# Nanobody replacements against a CopG family ribbon-helix-helix protein

A helical methionine lay in the middle of the binding site on this target, a CopG family ribbon-helix-helix protein from Gammaproteobacteria. Around its flexible, nonpolar side chain were other hydrophobic residues and several polar or charged ones. All structures and binding outcomes described here were computed, and none came from an experiment.

Target sequence: MGHPKDWKYLRLKIDEDLIEQIDNIANTRGEQKADVVGETVDHLVQSRADGSASKRYFSSPESAAYKGIWIKPETYKTVCMLSDTDDQNPSRVIYTAIVRFLEDPSAK

Starting nanobody: QVQLVETGGGLVQPGGSLRLSCAASGFRFNIFYMGWARQVPGKGLEWVSYISDEGTATYQSSVKGRFTISRDNAKSTVYLQMNSLKPEDTAVYYCARLILYKNGGNIKVYFDYWGQGTQVTVSS

This is the structural model for those sequences.
């Protein structure tokens, strides 16, 4: 199965458990995984806008494997802006967005 | 350090025109959405217009057709051409760097930096 050609493919070092949780949310909402990843990034920006998020970034465990994920163009633009703002690579921005989203019961 | 410096404000009669400029430095200008917000006396800060990194412009309904936003990535500069000015356009105008996000299906604007502003006064 192909993806739209303007989507970005990223290798993300992340626990299988976290990816599975994202997949479960996507299935429950009837959305693509890429839509849920977009929501995690939107949630990160919103928490900056309302002053509730710290700028602290998380590192994935050294034992985590790399997983390929497809990122919508609009999500990738936001990730690149956060990457530049916070001086963090895009993969760490996405990882942190996923972790914070899954930690927040009100976001799900 | 991010800097946004607005120029071009002043006093103008109703029906007149002004062109605001915003010189940006200290960040990768080409990847950011840029825009203008204004502080009208007795009201909060409201967005006026923004422009994508690729040049697609969006306008508040009250200024659409009268104001034109543009950018010059080579000069790291944003412009706001304001025509057919009205007394209600009187405000301090701020150049802003911004990030769009969705909340509840609605597009929202986060202003993460803005300048010190330039006064626009449209006298009666």
């Amino acid at each position: 199965m192909g993806h739209p050609k303007d989507w970005k493919y990223l290798r993300l070092k992340i626990d299988e458990d976290l990816i599975e949780q994202i997949d479960n949310i996507a299935n429950t909402r009837g959305e693509q995984k890429a839509d849920v990843v977009g929501e995690t990034v939107d949630h990160l920006v919103q928490s900056r806008a309302d002053g509730s998020a710290s700028k602290r970034y998380f590192s994935s465990p050294e034992s985590a494997a790399y997983k390929g994920i497809w990122i919508k163009p609009e999500t990738y633009k936001t990730v690149c802006m956060l990457s530049d703002t916070d001086d963090q690579n895009p993969s760490r921005v996405i990882y942190t967005a996923i972790v914070r989203f899954l930690e927040d019961p009100s976001a799900k | 350090q991010v800097q946004l410096v607005e120029t071009g404000g002043g006093l103008v009669q109703p029906g007149g025109s002004l062109r605001l400029s915003c010189a940006a430095s200290g960040f990768r200008f080409n990847i950011f959405y840029m825009g203008w917000a204004r502080q009208v006396p007795g009201k909060g800060l409201e967005w006026v217009s923004y422009i994508s990194d690729e040049g697609t412009a969006t306008y508040q309904s009250s200024v659409k057709g009268r104001f034109t936003i543009s950018r010059d990535n080579a000069k790291s500069t944003v412009y706001l051409q304001m025509n057919s000015l009205k007394p209600e356009d009187t405000a301090v105008y701020y150049c802003a760097r911004l990030i769009l996000y969705k909340n509840g299906g609605n597009i929202k604007v986060y202003f993460d930096y803005w300048g010190q502003g330039t006064q626009v006064t449209v006298s009666s």

Residues are numbered sequentially along each chain, not by an antibody scheme, which makes that target methionine Met81. Each candidate was built from the best design so far, the incumbent, and compared with it.

## Histidine in place of Lys102

Lys102, in the binder's CDR3 loop, only grazed target Asp42 and Gln46. Histidine in its place gave a predicted loss. The candidate could not be placed reliably on the target, and the lysine's faint contacts did not explain why.

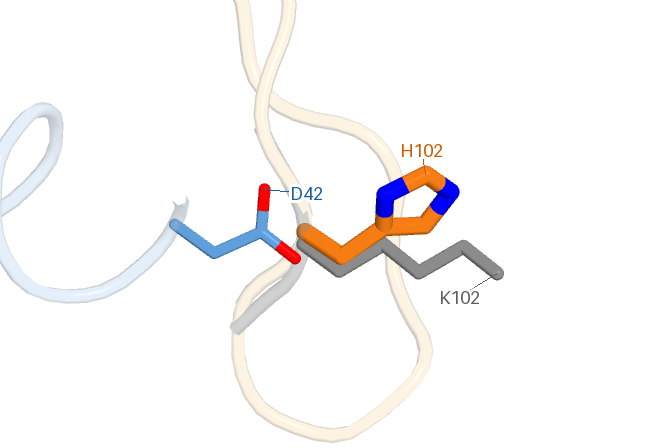
Histidine (orange) in place of binder Lys102 (gray), with target Asp42 (blue). Each close-up shows one of several predicted models, with close polar atoms joined by dashes; only those that persist from model to model count as bonds in the text.

## Tryptophan in place of Glu54

Glu54 in CDR2 formed a salt bridge with target Lys77. A large predicted loss followed when tryptophan took its place. No dependable pose emerged, plausibly because a bulky, neutral ring could not supply the charge pairing.

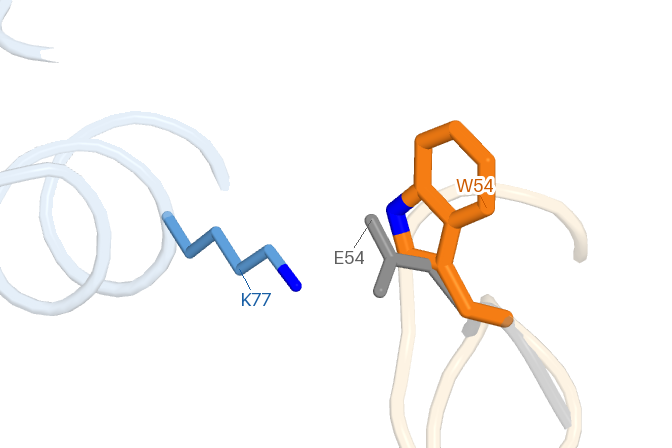
Tryptophan in place of Glu54, overlaid on the incumbent's pose beside target Lys77.

## Lysine in place of Ile31

This candidate carried lysine in place of Ile31, a CDR1 residue resting against target Met81. The predicted loss was large, and the binding geometry was uncertain. A charged side chain probably suited this nonpolar contact poorly.

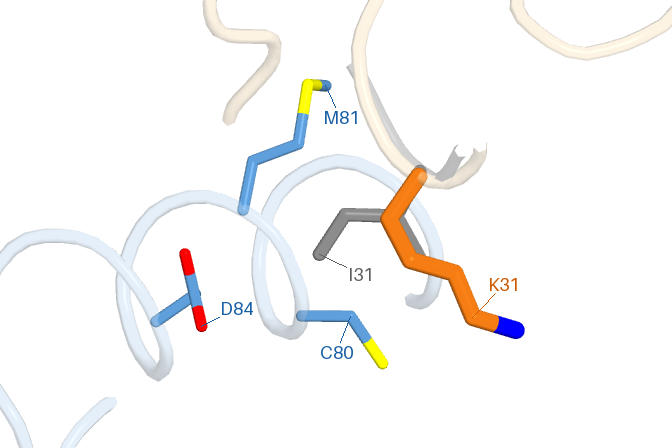
Lysine in place of Ile31, overlaid on the incumbent's pose with target Cys80, Met81 and Asp84.

## Asparagine in place of Ile99

Ile99 in CDR3 lay against both Val45 and Met81 of the target. Asparagine in its place brought a large predicted loss, so the starting design remained the incumbent. The complex could not be modelled with confidence, but a polar amide was probably a poor partner for two hydrophobic side chains.

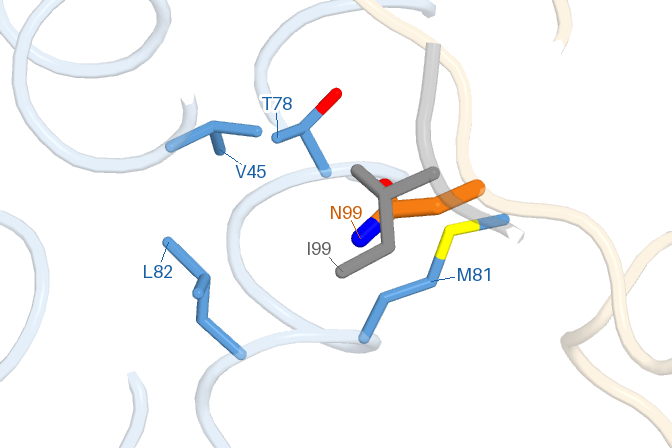
Asparagine in place of Ile99, with target Val45, Thr78, Met81 and Leu82.

## Asparagine in place of Arg28, lysine in place of Arg97, leucine in place of Asn103

Three replacements came together. Asparagine replaced CDR1 Arg28, which leaned on target Asp84. In CDR3, lysine replaced Arg97, which scarcely reached target Thr85, and leucine replaced Asn103, which lay against target Gln46.

The result was a predicted gain, and all three were carried forward. Asn28 made a backbone hydrogen bond to target Asp84, Lys97 hydrogen-bonded to target Thr85, and Leu103 kept the contact with target Gln46. The new bonds may have helped, although no single replacement could be credited.

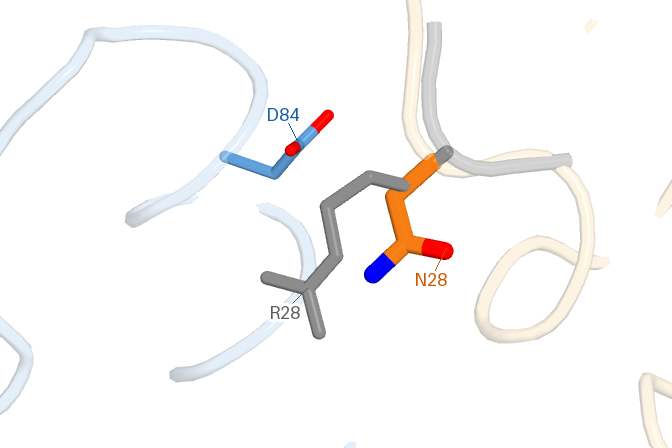
Asparagine in place of Arg28, with target Asp84.

## Histidine in place of Ile31

In the new incumbent, binder Ile31 sat against target Cys80. Putting histidine there produced a predicted loss. The ring only brushed target Met81 and Asp84, while binder Asn28 traded its backbone hydrogen bond to Asp84 for another hydrogen bond and packing. As with lysine earlier, a more polar residue seemed unable to match isoleucine's fit.

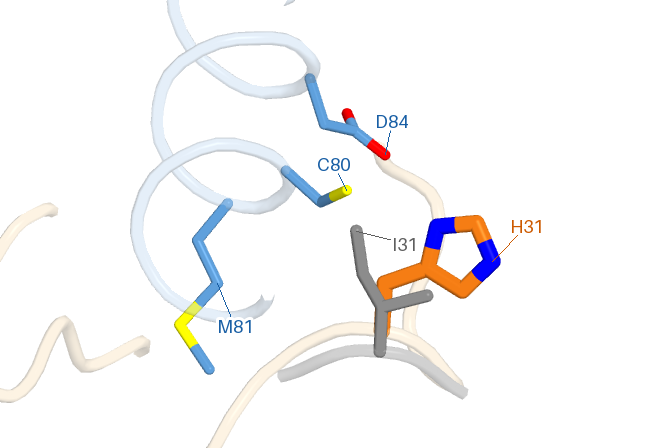
Histidine in place of Ile31, with target Cys80, Met81 and Asp84.

## Aspartate in place of Lys102

Binder Lys102 now made a backbone hydrogen bond to target Asp42. With aspartate in its place, the candidate showed a large predicted loss and had no trustworthy pose. Repulsion between neighbouring carboxylates was a likely cause.

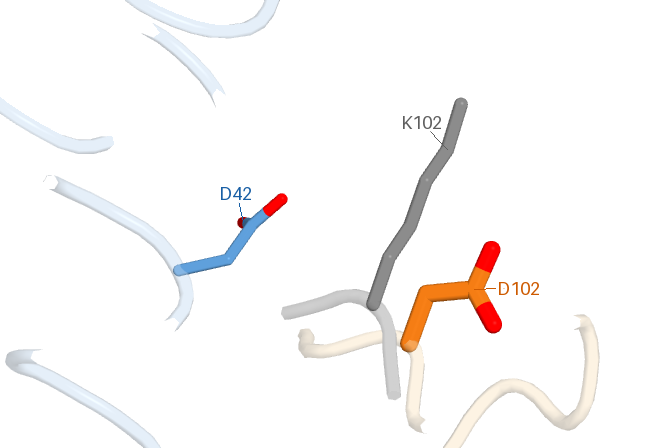
Aspartate in place of Lys102, overlaid on the incumbent's pose beside target Asp42.

## Histidine in place of Lys102

Histidine was again put in place of Lys102, whose backbone hydrogen bond to target Asp42 had been absent at the start. It gave a predicted gain and joined the incumbent.

His102 kept that bond and rested against target Glu74. Binder Tyr33 gained contact with target Met81, and binder Leu100 a backbone hydrogen bond to target Thr78. Binder Tyr101 lost contact with target Ala49, and binder Asp112 its hydrogen bond to target Thr85. The opposite outcomes of one replacement suggested that the three intervening changes had altered how the loop sat.

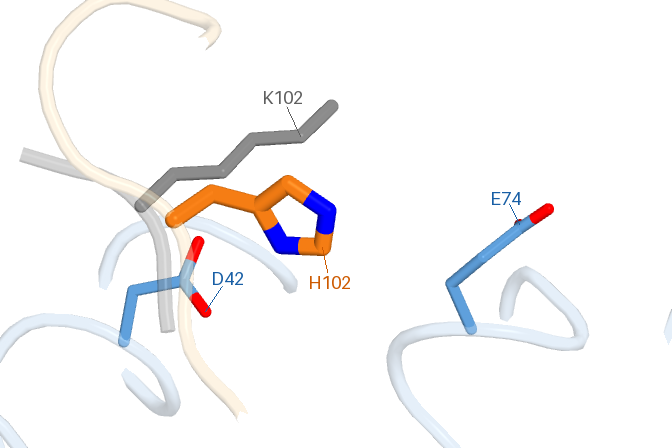
Histidine in place of Lys102, with target Asp42 and Glu74.

## Leucine in place of Phe32

Phe32 in CDR1 covered target Met81 and Asp84. Leucine in its place led to a large predicted loss and left the pose unresolved. Because leucine is also hydrophobic, the ring's size and flat shape probably mattered.

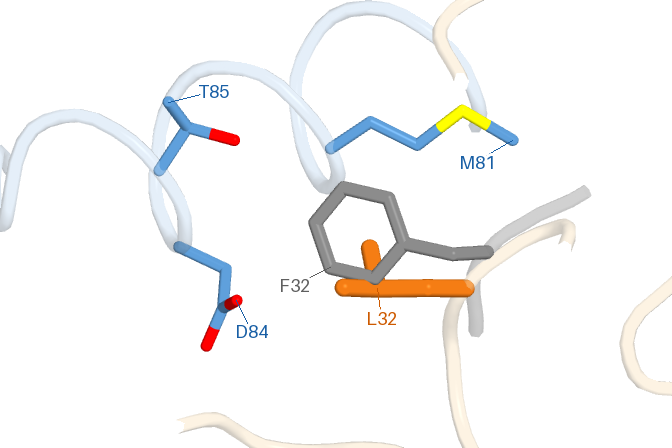
Leucine in place of Phe32, with target Met81, Asp84 and Thr85.

## Tyrosine in place of Phe32, glutamine in place of Glu54, valine in place of Tyr101

Tyrosine replaced Phe32 over target Met81 and Asp84, and glutamine replaced Glu54 opposite target Lys77. Valine replaced CDR3 Tyr101, which lay along target Asp42, Val45 and Gln46. Together they caused a large predicted loss, with no reliable model of the complex. The added hydroxyl, the missing charge or the smaller side chain could each have contributed.

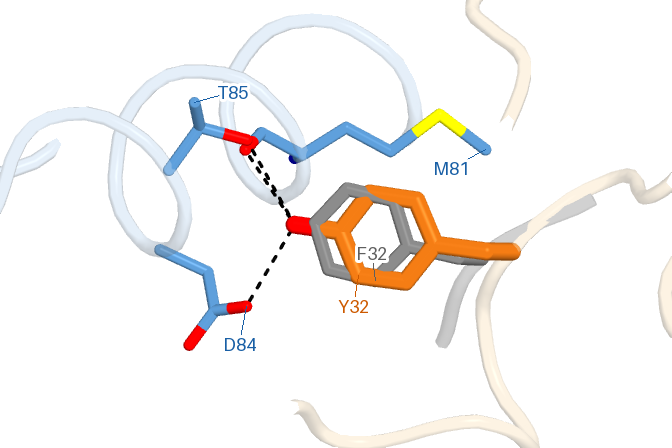
Tyrosine in place of Phe32, with target Met81, Asp84 and Thr85.

## Histidine in place of Lys97 and Tyr101, tryptophan in place of Tyr110

Within CDR3, histidines replaced Lys97, bonded to target Thr85, and Tyr101, against target Asp42, Val45 and Gln46. Tryptophan replaced Tyr110, which contacted target Val45, Arg48 and Ala49. The predicted loss was large and the placement doubtful. Three contact points had changed at once, so their effects could not be separated.

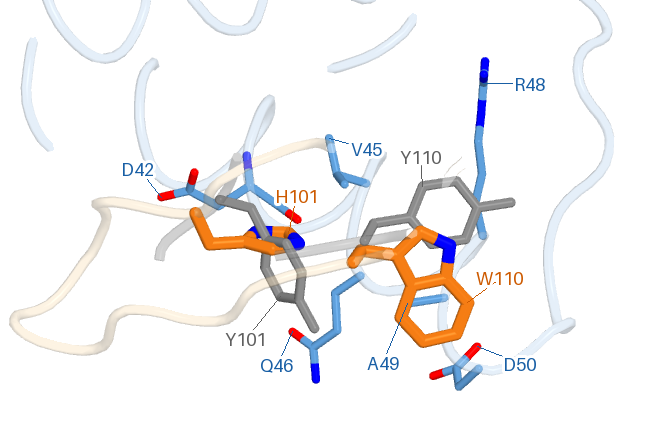
Histidine in place of Tyr101 and tryptophan in place of Tyr110, overlaid on the incumbent's pose with target Asp42, Val45, Gln46, Arg48, Ala49 and Asp50.

## Proline in place of Leu100

Leu100 in CDR3 made a backbone hydrogen bond to target Thr78. Proline in its place yielded a predicted gain and was kept. Pro100 gave up that bond and settled against target Met81, while binder Tyr101 regained target Ala49. Proline's compact ring restricts the backbone and may have held the loop in a shape suited to this surface.

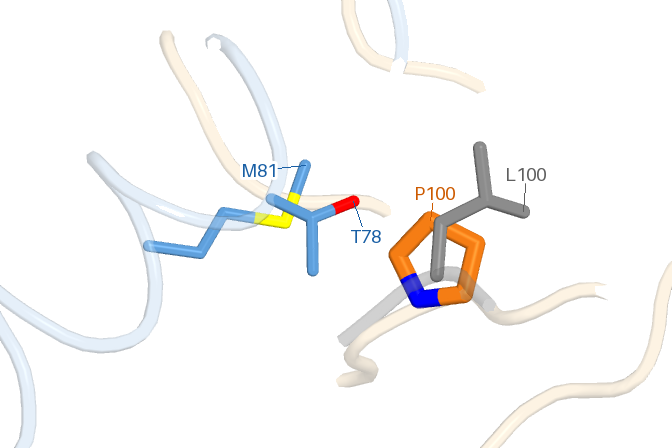
Proline in place of Leu100, with target Thr78 and Met81.

## Tyrosine in place of Pro100

Tyrosine then took the place of Pro100 against target Met81, and a large predicted loss resulted. Tyr100 still reached the methionine, but binder Tyr33 no longer did. The bigger residue may have crowded the site or relaxed the loop shape that proline imposed.

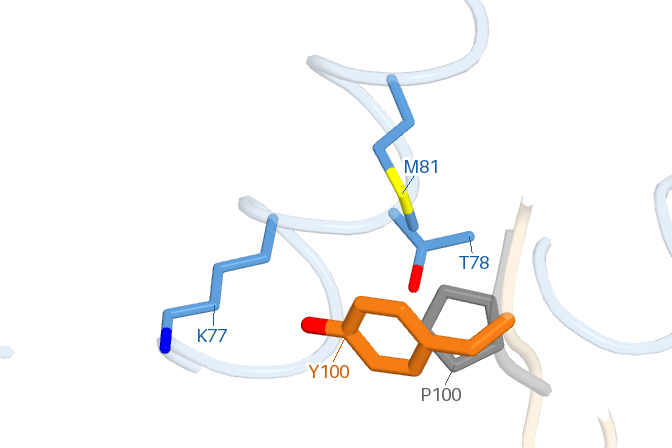
Tyrosine in place of Pro100, with target Lys77, Thr78 and Met81.

## Arginine in place of Asn28, lysine in place of Phe32, leucine in place of Tyr101

Arginine replaced Asn28, which had a backbone hydrogen bond to target Asp84, and lysine replaced Phe32 on target Met81 and Asp84. Leucine replaced Tyr101, which spanned target Asp42, Val45, Gln46 and Ala49. This combination showed a large predicted loss and no convincing pose. Removing two aromatic rings was a plausible reason, though neither change was isolated.

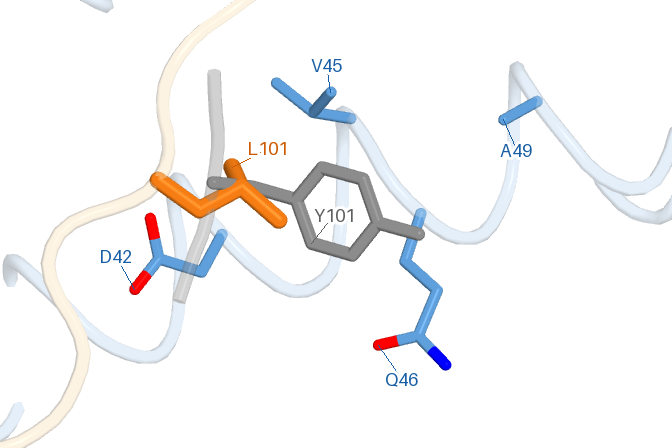
Leucine in place of Tyr101, with target Asp42, Val45, Gln46 and Ala49.

## Valine in place of His102

By now binder His102 rested on target Asp42 as well as making a backbone hydrogen bond to it. Valine in its place left predicted binding about level, and the incumbent kept histidine. Val102 preserved both contacts, suggesting that neither needed the ring.

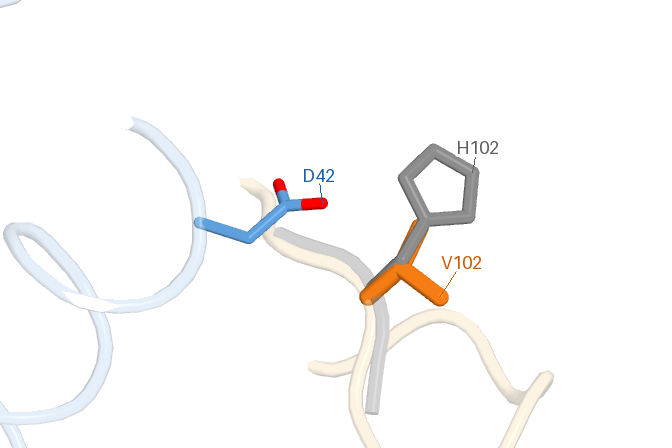
Valine in place of His102, with target Asp42.

## Alanine in place of Lys97

Binder Lys97 hydrogen-bonded to target Thr85. Alanine in its place meant a large predicted loss. Ala97 had no lasting contact with the target, and although binder Asp112 came to rest on Thr85, that apparently did not make up for the missing bond.

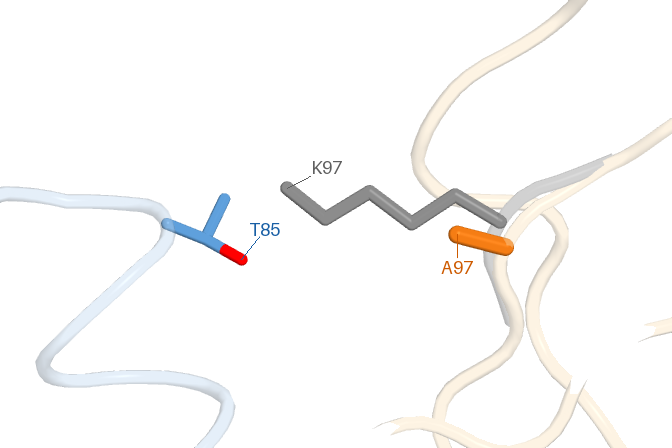
Alanine in place of Lys97, with target Thr85.

## Phenylalanine in place of Leu98

Leu98 in CDR3 made only glancing contact with target Met81. With phenylalanine there, the prediction was essentially unchanged, and leucine stayed. Phe98 was just as marginal, probably leaving its extra bulk little to do, while binder Asp112 gained contact with target Thr85.

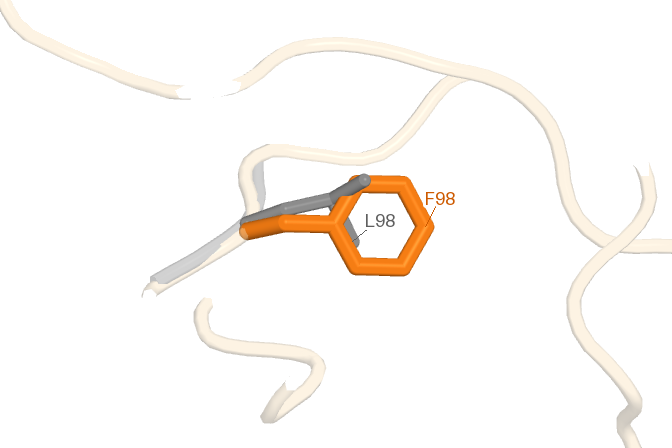
Phenylalanine in place of Leu98, with no target residue near enough to be drawn.

## Glycine in place of Asp53

Asp53 in CDR2 lay against target Lys77 and formed a salt bridge with it. Glycine in its place gave neither a clear predicted gain nor a loss, and was not adopted. Gly53 held no consistent target contact, so neighbouring Glu54 may have been enough to pair with the lysine.

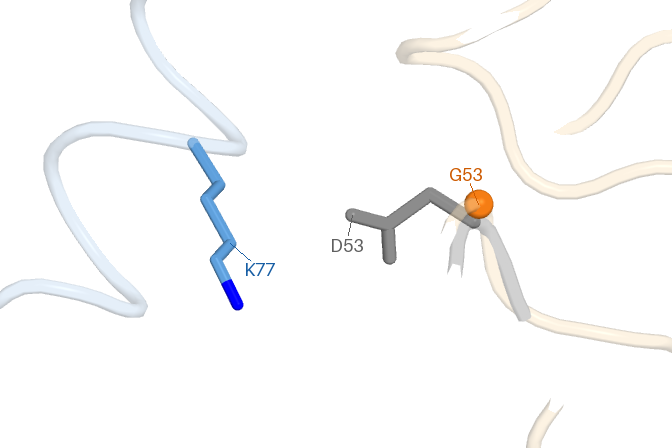
Glycine in place of Asp53, with target Lys77.

## Threonine in place of Lys97

Threonine replaced Lys97, the hydrogen-bond partner of target Thr85. The outcome was a predicted loss, and the incumbent stood. Thr97 made no stable target contact, presumably being too short, like alanine. Binder Asp112 gained a salt bridge to target Lys55, and binder Tyr113 hydrogen-bonded to that lysine and touched Thr85, which perhaps made the loss milder than with alanine.

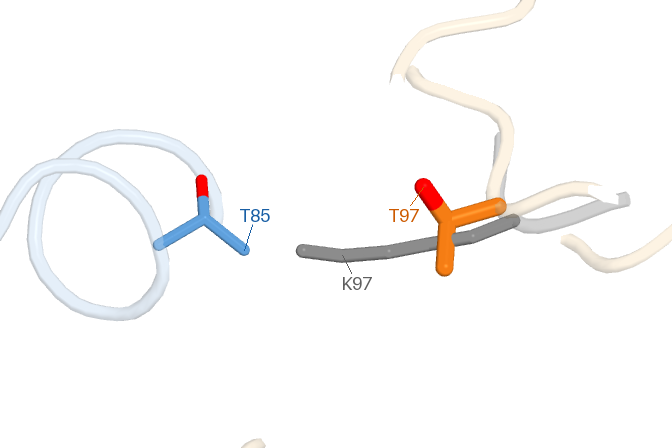
Threonine in place of Lys97, with target Thr85.

## The final incumbent

The best design carried asparagine in place of Arg28, lysine in place of Arg97, proline in place of Leu100, histidine in place of Lys102 and leucine in place of Asn103. It showed a large predicted gain over the start, with a confidently modelled interface.

Final sequence: QVQLVETGGGLVQPGGSLRLSCAASGFNFNIFYMGWARQVPGKGLEWVSYISDEGTATYQSSVKGRFTISRDNAKSTVYLQMNSLKPEDTAVYYCAKLIPYHLGGNIKVYFDYWGQGTQVTVSS

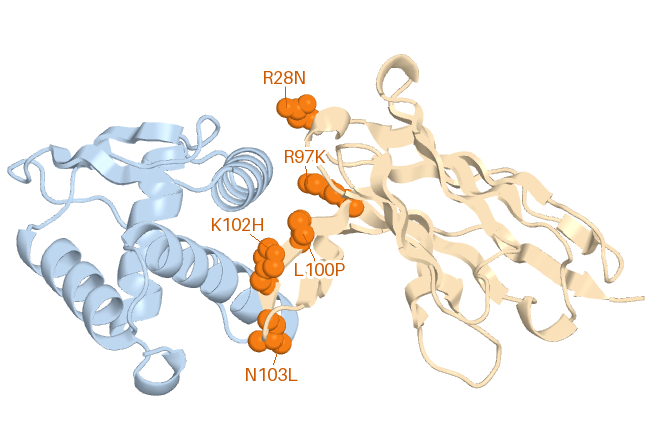
The whole final complex, with the target pale blue, the binder pale orange and side chains that differ from the start as orange spheres.

## What the predictions favored

The predictions favored a closely fitted nonpolar cover over target Met81, Cys80 and Val45. In the binder, this meant isoleucines at 31 and 99, phenylalanine at 32 and proline at 100, with Tyr33 alongside. Binder Tyr101 and Tyr110 extended the cover along the target helix from Asp42 to Ala49, although they were changed only in combinations.

Around that core, the favored binder residues were an acidic Glu54 facing target Lys77 and a long hydrogen-bond donor, Lys97, reaching target Thr85. Binder positions 28 and 102 added backbone hydrogen bonds to target Asp84 and Asp42. There was some latitude, since glycine at 53, phenylalanine at 98 and valine at 102 made little predicted difference.

The binder changes to avoid, by these predictions, were polar or charged residues at 31 and 99, leucine at 32, tryptophan at 54, short side chains at 97, a bulky aromatic at 100 and a negative charge at 102.